Q: The target is the gamma-butyrobetaine hydroxylase-like N-terminal domain-containing protein from Bradymonadales.

Target sequence: MGYVPHPTEIEYKSAQRALRMSFSDDHESVYPTRYLRGFCPCARCQGHTSGPHRFIEHEPAQAEVVDVRQVGNYAINIVFADGHDTGIYSFQRLRELCPCPRCMPTGLKDEYR

Starting nanobody, numbered sequentially along the chain: QVQLQESGGGLEQAGDSLRLSCAASGLTSSNYGMGWFRQAPGKEREFVAYINWSGDLRYYTNSVKGRFTISRDNAKNTVYLQMNSLKPEDTAVYYCARIENGRLIFSAKSYDYWGQGTQVTVSS

The two are predicted to dock like this:
């Protein structure tokens, strides 16, 4: 019987400006930090609509990860170098955002990198 | 009162392995994470690894990923750091520390209880 995948390991790759995550189903995800920052889910970034989130461009240095908090057993909060820390990234949402070839066959747009 | 005691440090050669243990006592029942930090002579204490209460979420600093593994045994109130492929750059005093859920994980200031430290020395 399958189970809902949860993260088993998280690493911030500062030189590559990427957050790497491993999940319980052996899936690996690598998120450019500009991609995570640009799709920050908080109301300040996305507004109060229920529609698809929009990418908001940031400079690479603004989107570097400074720290992380665990939120309950379901999410992380990411603190970015520009001081932005209001986004809560659920593990489900992070899995939906995975840019690997299996999850995103069209590939991640260059502007999100 | 919460007390943490590290053990398992020692003198090793590059390429060797070492396992550190951190035994906790005096804990009240609450979900908490545990971290390992290290401090080399003349340097600031730096984050090495973190594990949450259930053990299903772990973080590592970039320089140890793939070589070190954090784990915990809640029945024994003990956290481990398995250190493989040791390098001279790993030479430091290693500290374990406790963190409440919801605090900033990479920041030493977020950790409310600390062990006394155990020395790891790696010669080339």

A: Every structure and binding outcome here is computed by a model, and none is measured.

Q: The first step is L57V, in the binder's CDR2, where Leu57 rests against the target's Pro7, Ile10 and Gln70. How does the variant compare with the starting design?

A: It is predicted to bind worse, and its placement on the target is uncertain. Valine is still hydrophobic, but it is shorter and branches closer to the backbone, so it may not reach across the same patch. The starting design stays.

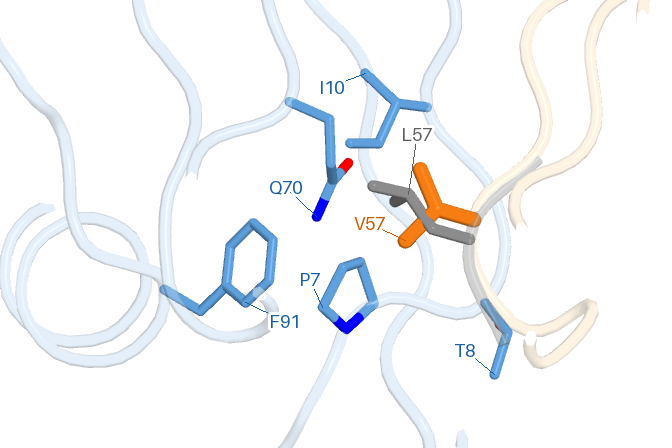
L57V near the target's Pro7, Ile10 and Gln70, with the old side chain gray, the new one orange and target residues blue. These views use one predicted model apiece and draw its polar contacts as dashes; the text follows the consensus of the predictions, so the two can differ.

Q: In CDR3, Phe106 lies against the target's Asp67 and Val68 and hydrogen-bonds to Asp67 through its backbone. Would F106Y make a poorer binder?

A: No, the model expects a better one. Tyr106 keeps those contacts and also reaches the target's Tyr12, while the binder's Leu57 gains contact with the target's Glu9. The added hydroxyl probably extends the ring's reach without disturbing its fit. This becomes the best design so far.

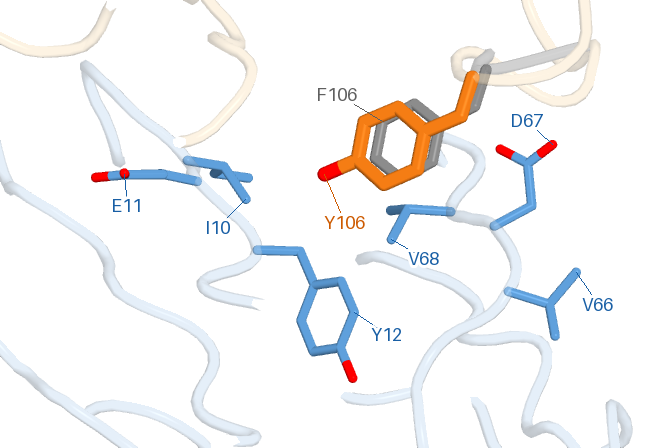
F106Y beside the target's Tyr12, Asp67 and Val68.

Q: The binder's Leu57 now covers the target's Pro7 through Ile10, plus Gln70. Is L57D expected to enhance affinity, reduce it or leave it alone?

A: The predicted affinity falls sharply, and no reliable pose emerges. Aspartate puts a negative charge against the nonpolar Pro7 and Ile10 and near the acidic Glu9, which probably costs hydrophobic contact and makes shedding water expensive. Leucine stays.

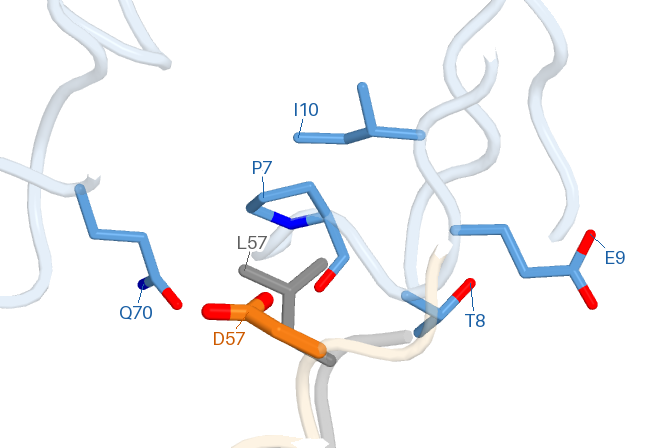
L57D overlaid on the earlier pose, near the target's Pro7, Glu9 and Ile10.

Q: G102D/Y106L changes CDR3 twice. Gly102 only grazes the target's Arg69 and Gln70, while Tyr106 contacts Tyr12, Asp67 and Val68. How does this compare with the best design so far?

A: It is predicted to bind far worse, with no dependable placement. Aspartate may crowd a spot where glycine fits, and leucine may lose contacts that the ring makes. The two effects cannot be separated, and both substitutions are dropped.

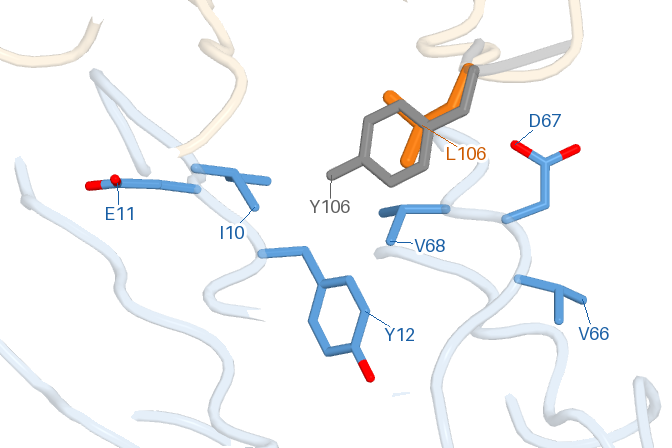
Y106L near the target's Tyr12, Asp67 and Val68.

Q: Suppose CDR2 carries N52S/L57N. Asn52 lightly touches the target's Gln70, and Leu57 spans Pro7 through Ile10 and Gln70. Would binding suffer?

A: Yes, heavily, according to the model, which cannot settle on a pose. Asparagine is about leucine's size but polar, so it probably suits that patch poorly. The shorter serine could contribute too, and neither is kept.

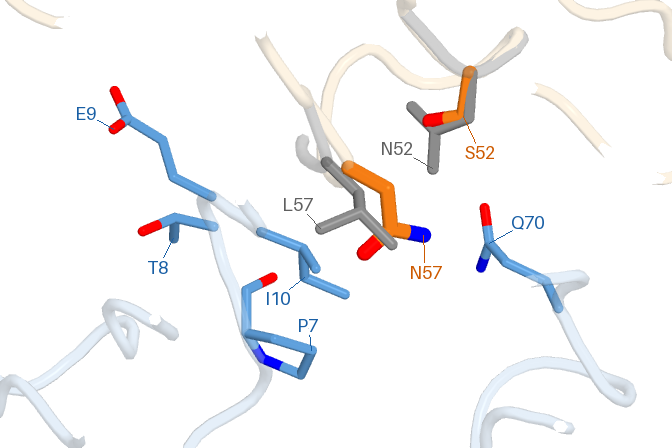
N52S/L57N overlaid on the earlier pose, near the target's Pro7, Ile10 and Gln70.

Q: The backbone of Ile105, in CDR3, hydrogen-bonds to the target's Asp67 and to the backbone of Val68. How would you classify I105S?

A: As strongly affinity-reducing in the prediction, with the bound position left unclear. Serine has the same backbone groups, so these bonds alone do not explain the loss. Isoleucine's branched, nonpolar side chain may favor the extended shape that aligns them, or shield them from water. Ile105 stays.

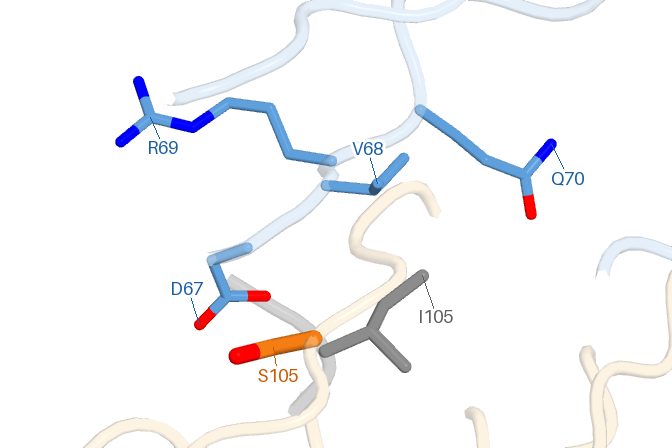
I105S overlaid on the earlier pose, beside the target's Asp67, Val68 and Arg69.

Q: Glu100, also in CDR3, has no consistent contact with the target. How does the binder compare after E100S?

A: Its predicted binding is comparable. Ser100 makes no lasting contact either, so the charge and length of this side chain seem to matter little. With no clear gain, the best design so far keeps glutamate.

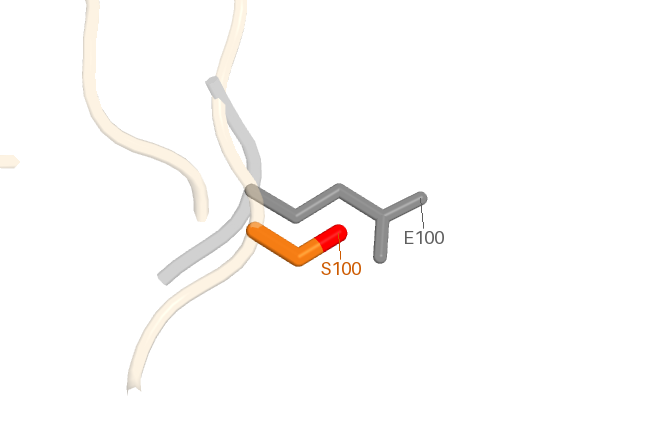
E100S, with no target residue close enough to be drawn.

Q: In CDR2, Leu57 and Tyr59 both lean on the target's Ile10, and Tyr59 also meets Val68. Would L57T/Y59R weaken binding?

A: Yes, a large loss is predicted, and the binder has no well-defined position. Threonine is shorter and more polar than leucine, while arginine brings a charge to two hydrophobic residues. Either could spoil the cover over Ile10, and the pair is discarded.

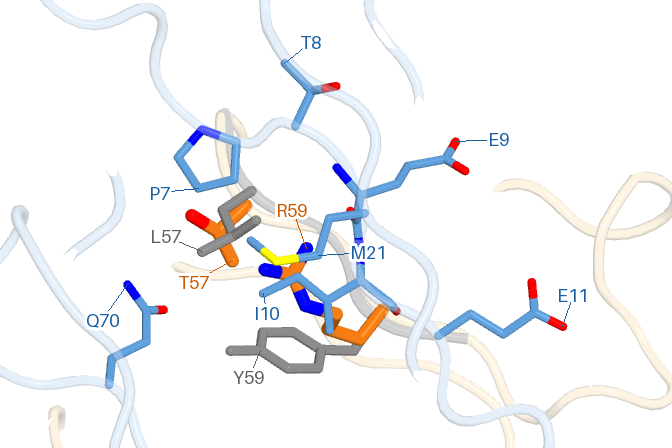
L57T/Y59R overlaid on the earlier pose, near the target's Pro7, Glu9 and Ile10.

Q: Asp56, in CDR2, just brushes the target's His6, Pro7 and Thr8. Which way does D56R move the expected affinity, if at all?

A: It reduces it. Arg56 does lie against His6, yet that contact brings no predicted benefit. The contacts do not explain the decline, though the charge reversal or a changed loop shape might. Aspartate is retained.

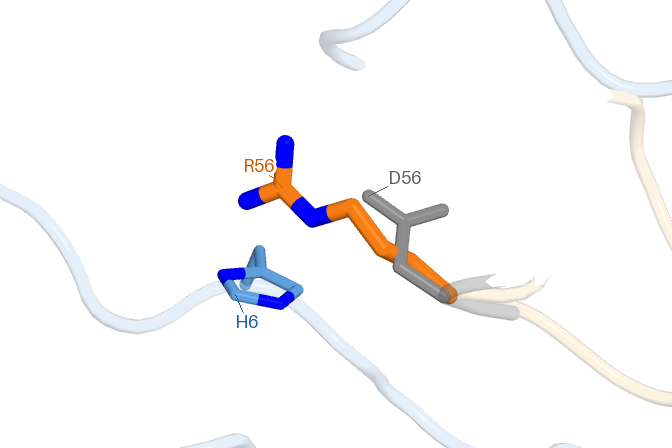
D56R next to the target's His6.

Q: Tyr50, in CDR2, hydrogen-bonds to the target's Gln70 in the starting design but only skims it in the best design so far. How does Y50I compare?

A: It is predicted to bind far worse, without a trustworthy pose. So light a contact hardly accounts for that. The ring may support neighboring binder residues in a way isoleucine cannot, and Tyr50 stays.

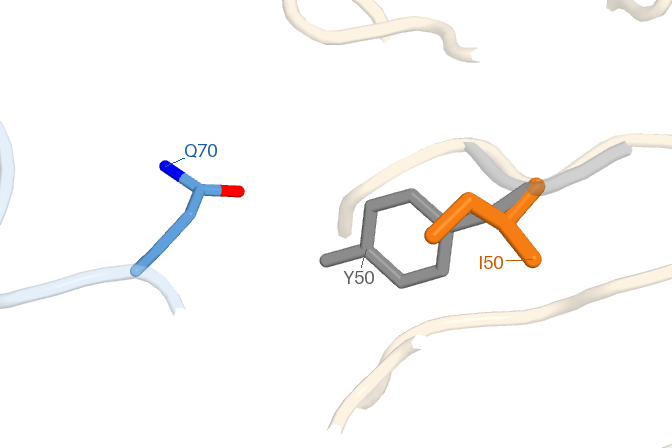
Y50I overlaid on the earlier pose, near the target's Gln70.

Q: In CDR2, Arg58 forms backbone hydrogen bonds with the backbone of the target's Thr8 and Ile10. In CDR3, Tyr106 touches Tyr12, Asp67 and Val68. Would R58Y/Y106K give a poorer binder?

A: No, the prediction is for a better one, and it becomes the best design so far. Tyr58 preserves the backbone pairing. Lys106 keeps the backbone hydrogen bond and contact with Asp67, but gives up Tyr12 and Val68.

Elsewhere, the binder's Asn52 gains a hydrogen bond to the target's Gln70, and Trp53 settles against that same residue. The binder's Asn62 bonds to the backbone of the target's Tyr12, while Tyr60 loses its backbone bond with the target's Ile10. A positive lysine may suit the acidic Asp67, although no salt bridge is modelled, and neither substitution can be credited alone.

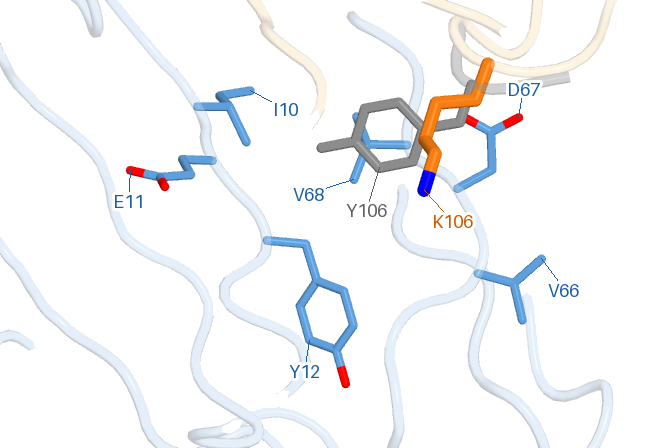
Y106K near the target's Tyr12, Asp67 and Val68.

Q: In CDR2, Trp53 now rests on the target's Gln70, and Leu57 on Pro7 through Ile10. Is W53S/L57F expected to be enhancing, reducing or neutral for affinity?

A: It is predicted to be strongly reducing. Ser53 has no steady hold on the target. Phe57 touches Pro7, Thr8, Ile10 and Gln70, but not Glu9. Losing tryptophan's broad face, fitting a bulkier ring at 57, or both could be responsible. Neither is carried forward.

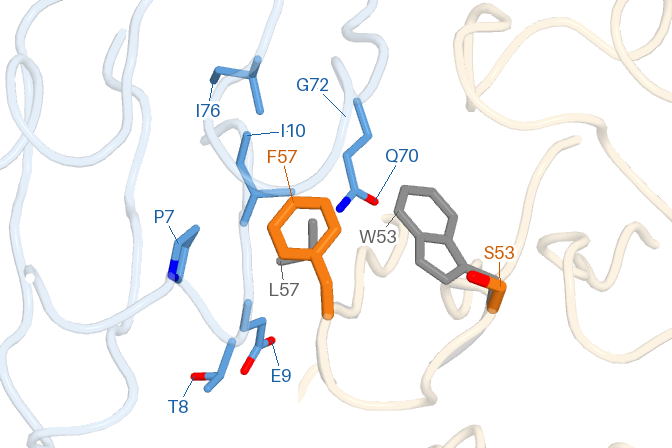
W53S/L57F near the target's Pro7, Ile10 and Gln70.

Q: Gly102, in CDR3, now makes a backbone hydrogen bond with the target's Arg69. How does G102H compare with the best design so far?

A: Its predicted binding is far worse, and its pose is uncertain. Glycine allows close approach and backbone angles that other residues find costly, so histidine may crowd the site or reshape the loop. Glycine stays.

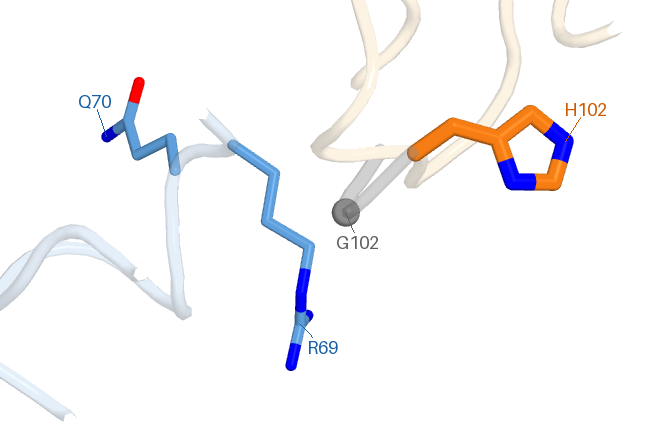
G102H overlaid on the earlier pose, beside the target's Arg69 and Gln70.

Q: Suppose the binder has Y59L/G102L. Tyr59 covers the target's Ile10 and Val68, and Gly102 bonds to Arg69. Is it a poorer binder?

A: Yes, much poorer in the model, with no convincing placement. Leucine at 59 remains hydrophobic but lacks the ring's flat surface, and leucine at 102 may meet the same difficulty as histidine. Their shares are unknown, and both are set aside.

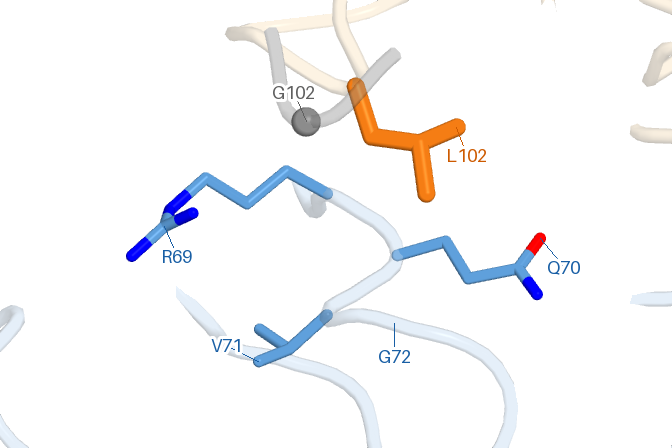
G102L overlaid on the earlier pose, near the target's Arg69 and Gln70.

Q: In CDR3, Leu104 nestles against the target's Asp67, Arg69 and Val79, and Lys106 contacts Asp67. How would you categorise L104Y/K106H?

A: As heavily affinity-reducing in the prediction, and no pose can be trusted. Tyrosine may be too large for leucine's niche, while histidine is shorter than lysine and mostly uncharged. Other rings are accommodated at 106, which casts some suspicion on Tyr104 without isolating it. Neither is kept.

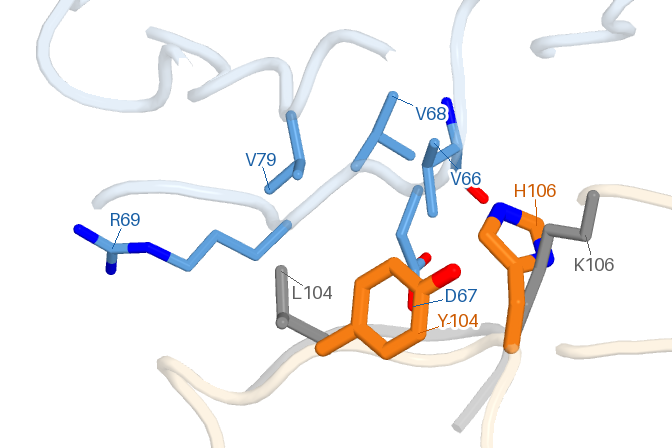
L104Y/K106H overlaid on the earlier pose, near the target's Asp67, Arg69 and Val79.

Q: G102K returns to the binder's glycine that bonds to the target's Arg69. How does binding compare?

A: It is predicted to be far worse, again with an unresolved pose. Lysine might be repelled by Arg69, but histidine also fares badly on its own, so added bulk or a changed backbone shape is the more general explanation. Gly102 remains.

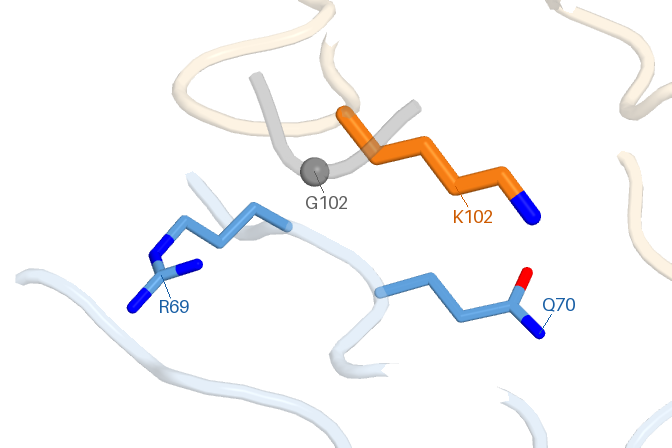
G102K overlaid on the earlier pose, beside the target's Arg69 and Gln70.

Q: The binder's Asn52 hydrogen-bonds to the target's Gln70, and Gly102 to Arg69. Would N52T/G102S make it bind more poorly?

A: Yes, the expected loss is large, and the model finds no secure placement. Threonine may not reproduce the reach of asparagine's amide, and even serine may be too much at 102. Either could be the cause, so both are dropped.

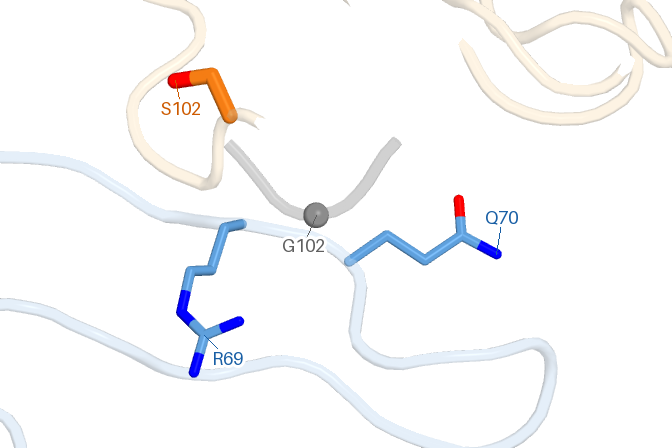
G102S overlaid on the earlier pose, near the target's Arg69 and Gln70.

Q: Which design is best overall?

A: The one carrying R58Y/F106K relative to the start, reached through F106Y and then R58Y/Y106K. It is predicted to bind far better than the starting nanobody, with a confidently modelled interface.

Final sequence: QVQLQESGGGLEQAGDSLRLSCAASGLTSSNYGMGWFRQAPGKEREFVAYINWSGDLYYYTNSVKGRFTISRDNAKNTVYLQMNSLKPEDTAVYYCARIENGRLIKSAKSYDYWGQGTQVTVSS

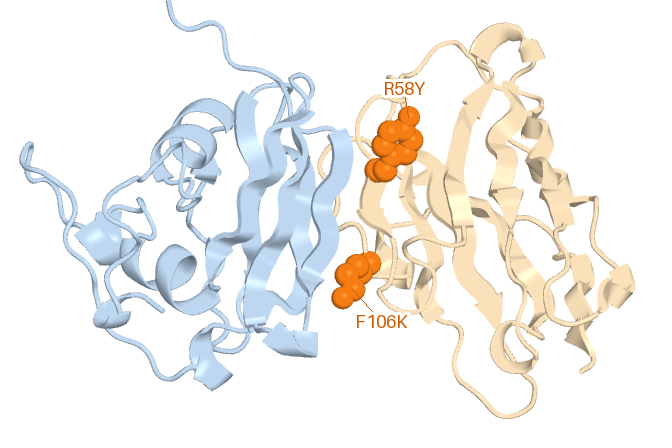
The final complex, with the target pale blue, the binder pale orange and side chains that differ from the start as orange spheres.

Q: What does this target want from a binder?

A: The predictions favor backbone pairing along two stretches of the target, supported by well-fitted side chains. At the first, binder position 58 pairs with the target's Thr8 and Ile10, and both arginine and tyrosine maintain those bonds. Beside it, the predictions favor leucine at 57 and tyrosine at 59 over the hydrophobic patch around Ile10, though 59 changes only in pairs. The framework's Asn62 bonds to the target's Tyr12 and Ser14, and Lys65 forms a salt bridge with Glu9, but neither is varied.

At the second stretch, binder residues 105 to 107 bond through their backbones to the target's Asp67, and 105 also pairs with Val68. The favored arrangement has glycine at 102 beside Arg69, leucine at 104 and branched, nonpolar isoleucine at 105. At 106, tyrosine is preferred to phenylalanine, and lysine does better still when accompanied by Tyr58. Around the target's Gln70, the best design retains the binder's aromatic Tyr50 and Trp53 and the amide of Asn52.

The predictions argue against shortening Leu57 or making it acidic, adding a side chain at 102, placing serine at 105, removing the ring at 50 and putting arginine at 56. Position 100 appears tolerant, but a light contact elsewhere is no assurance that a residue can be replaced.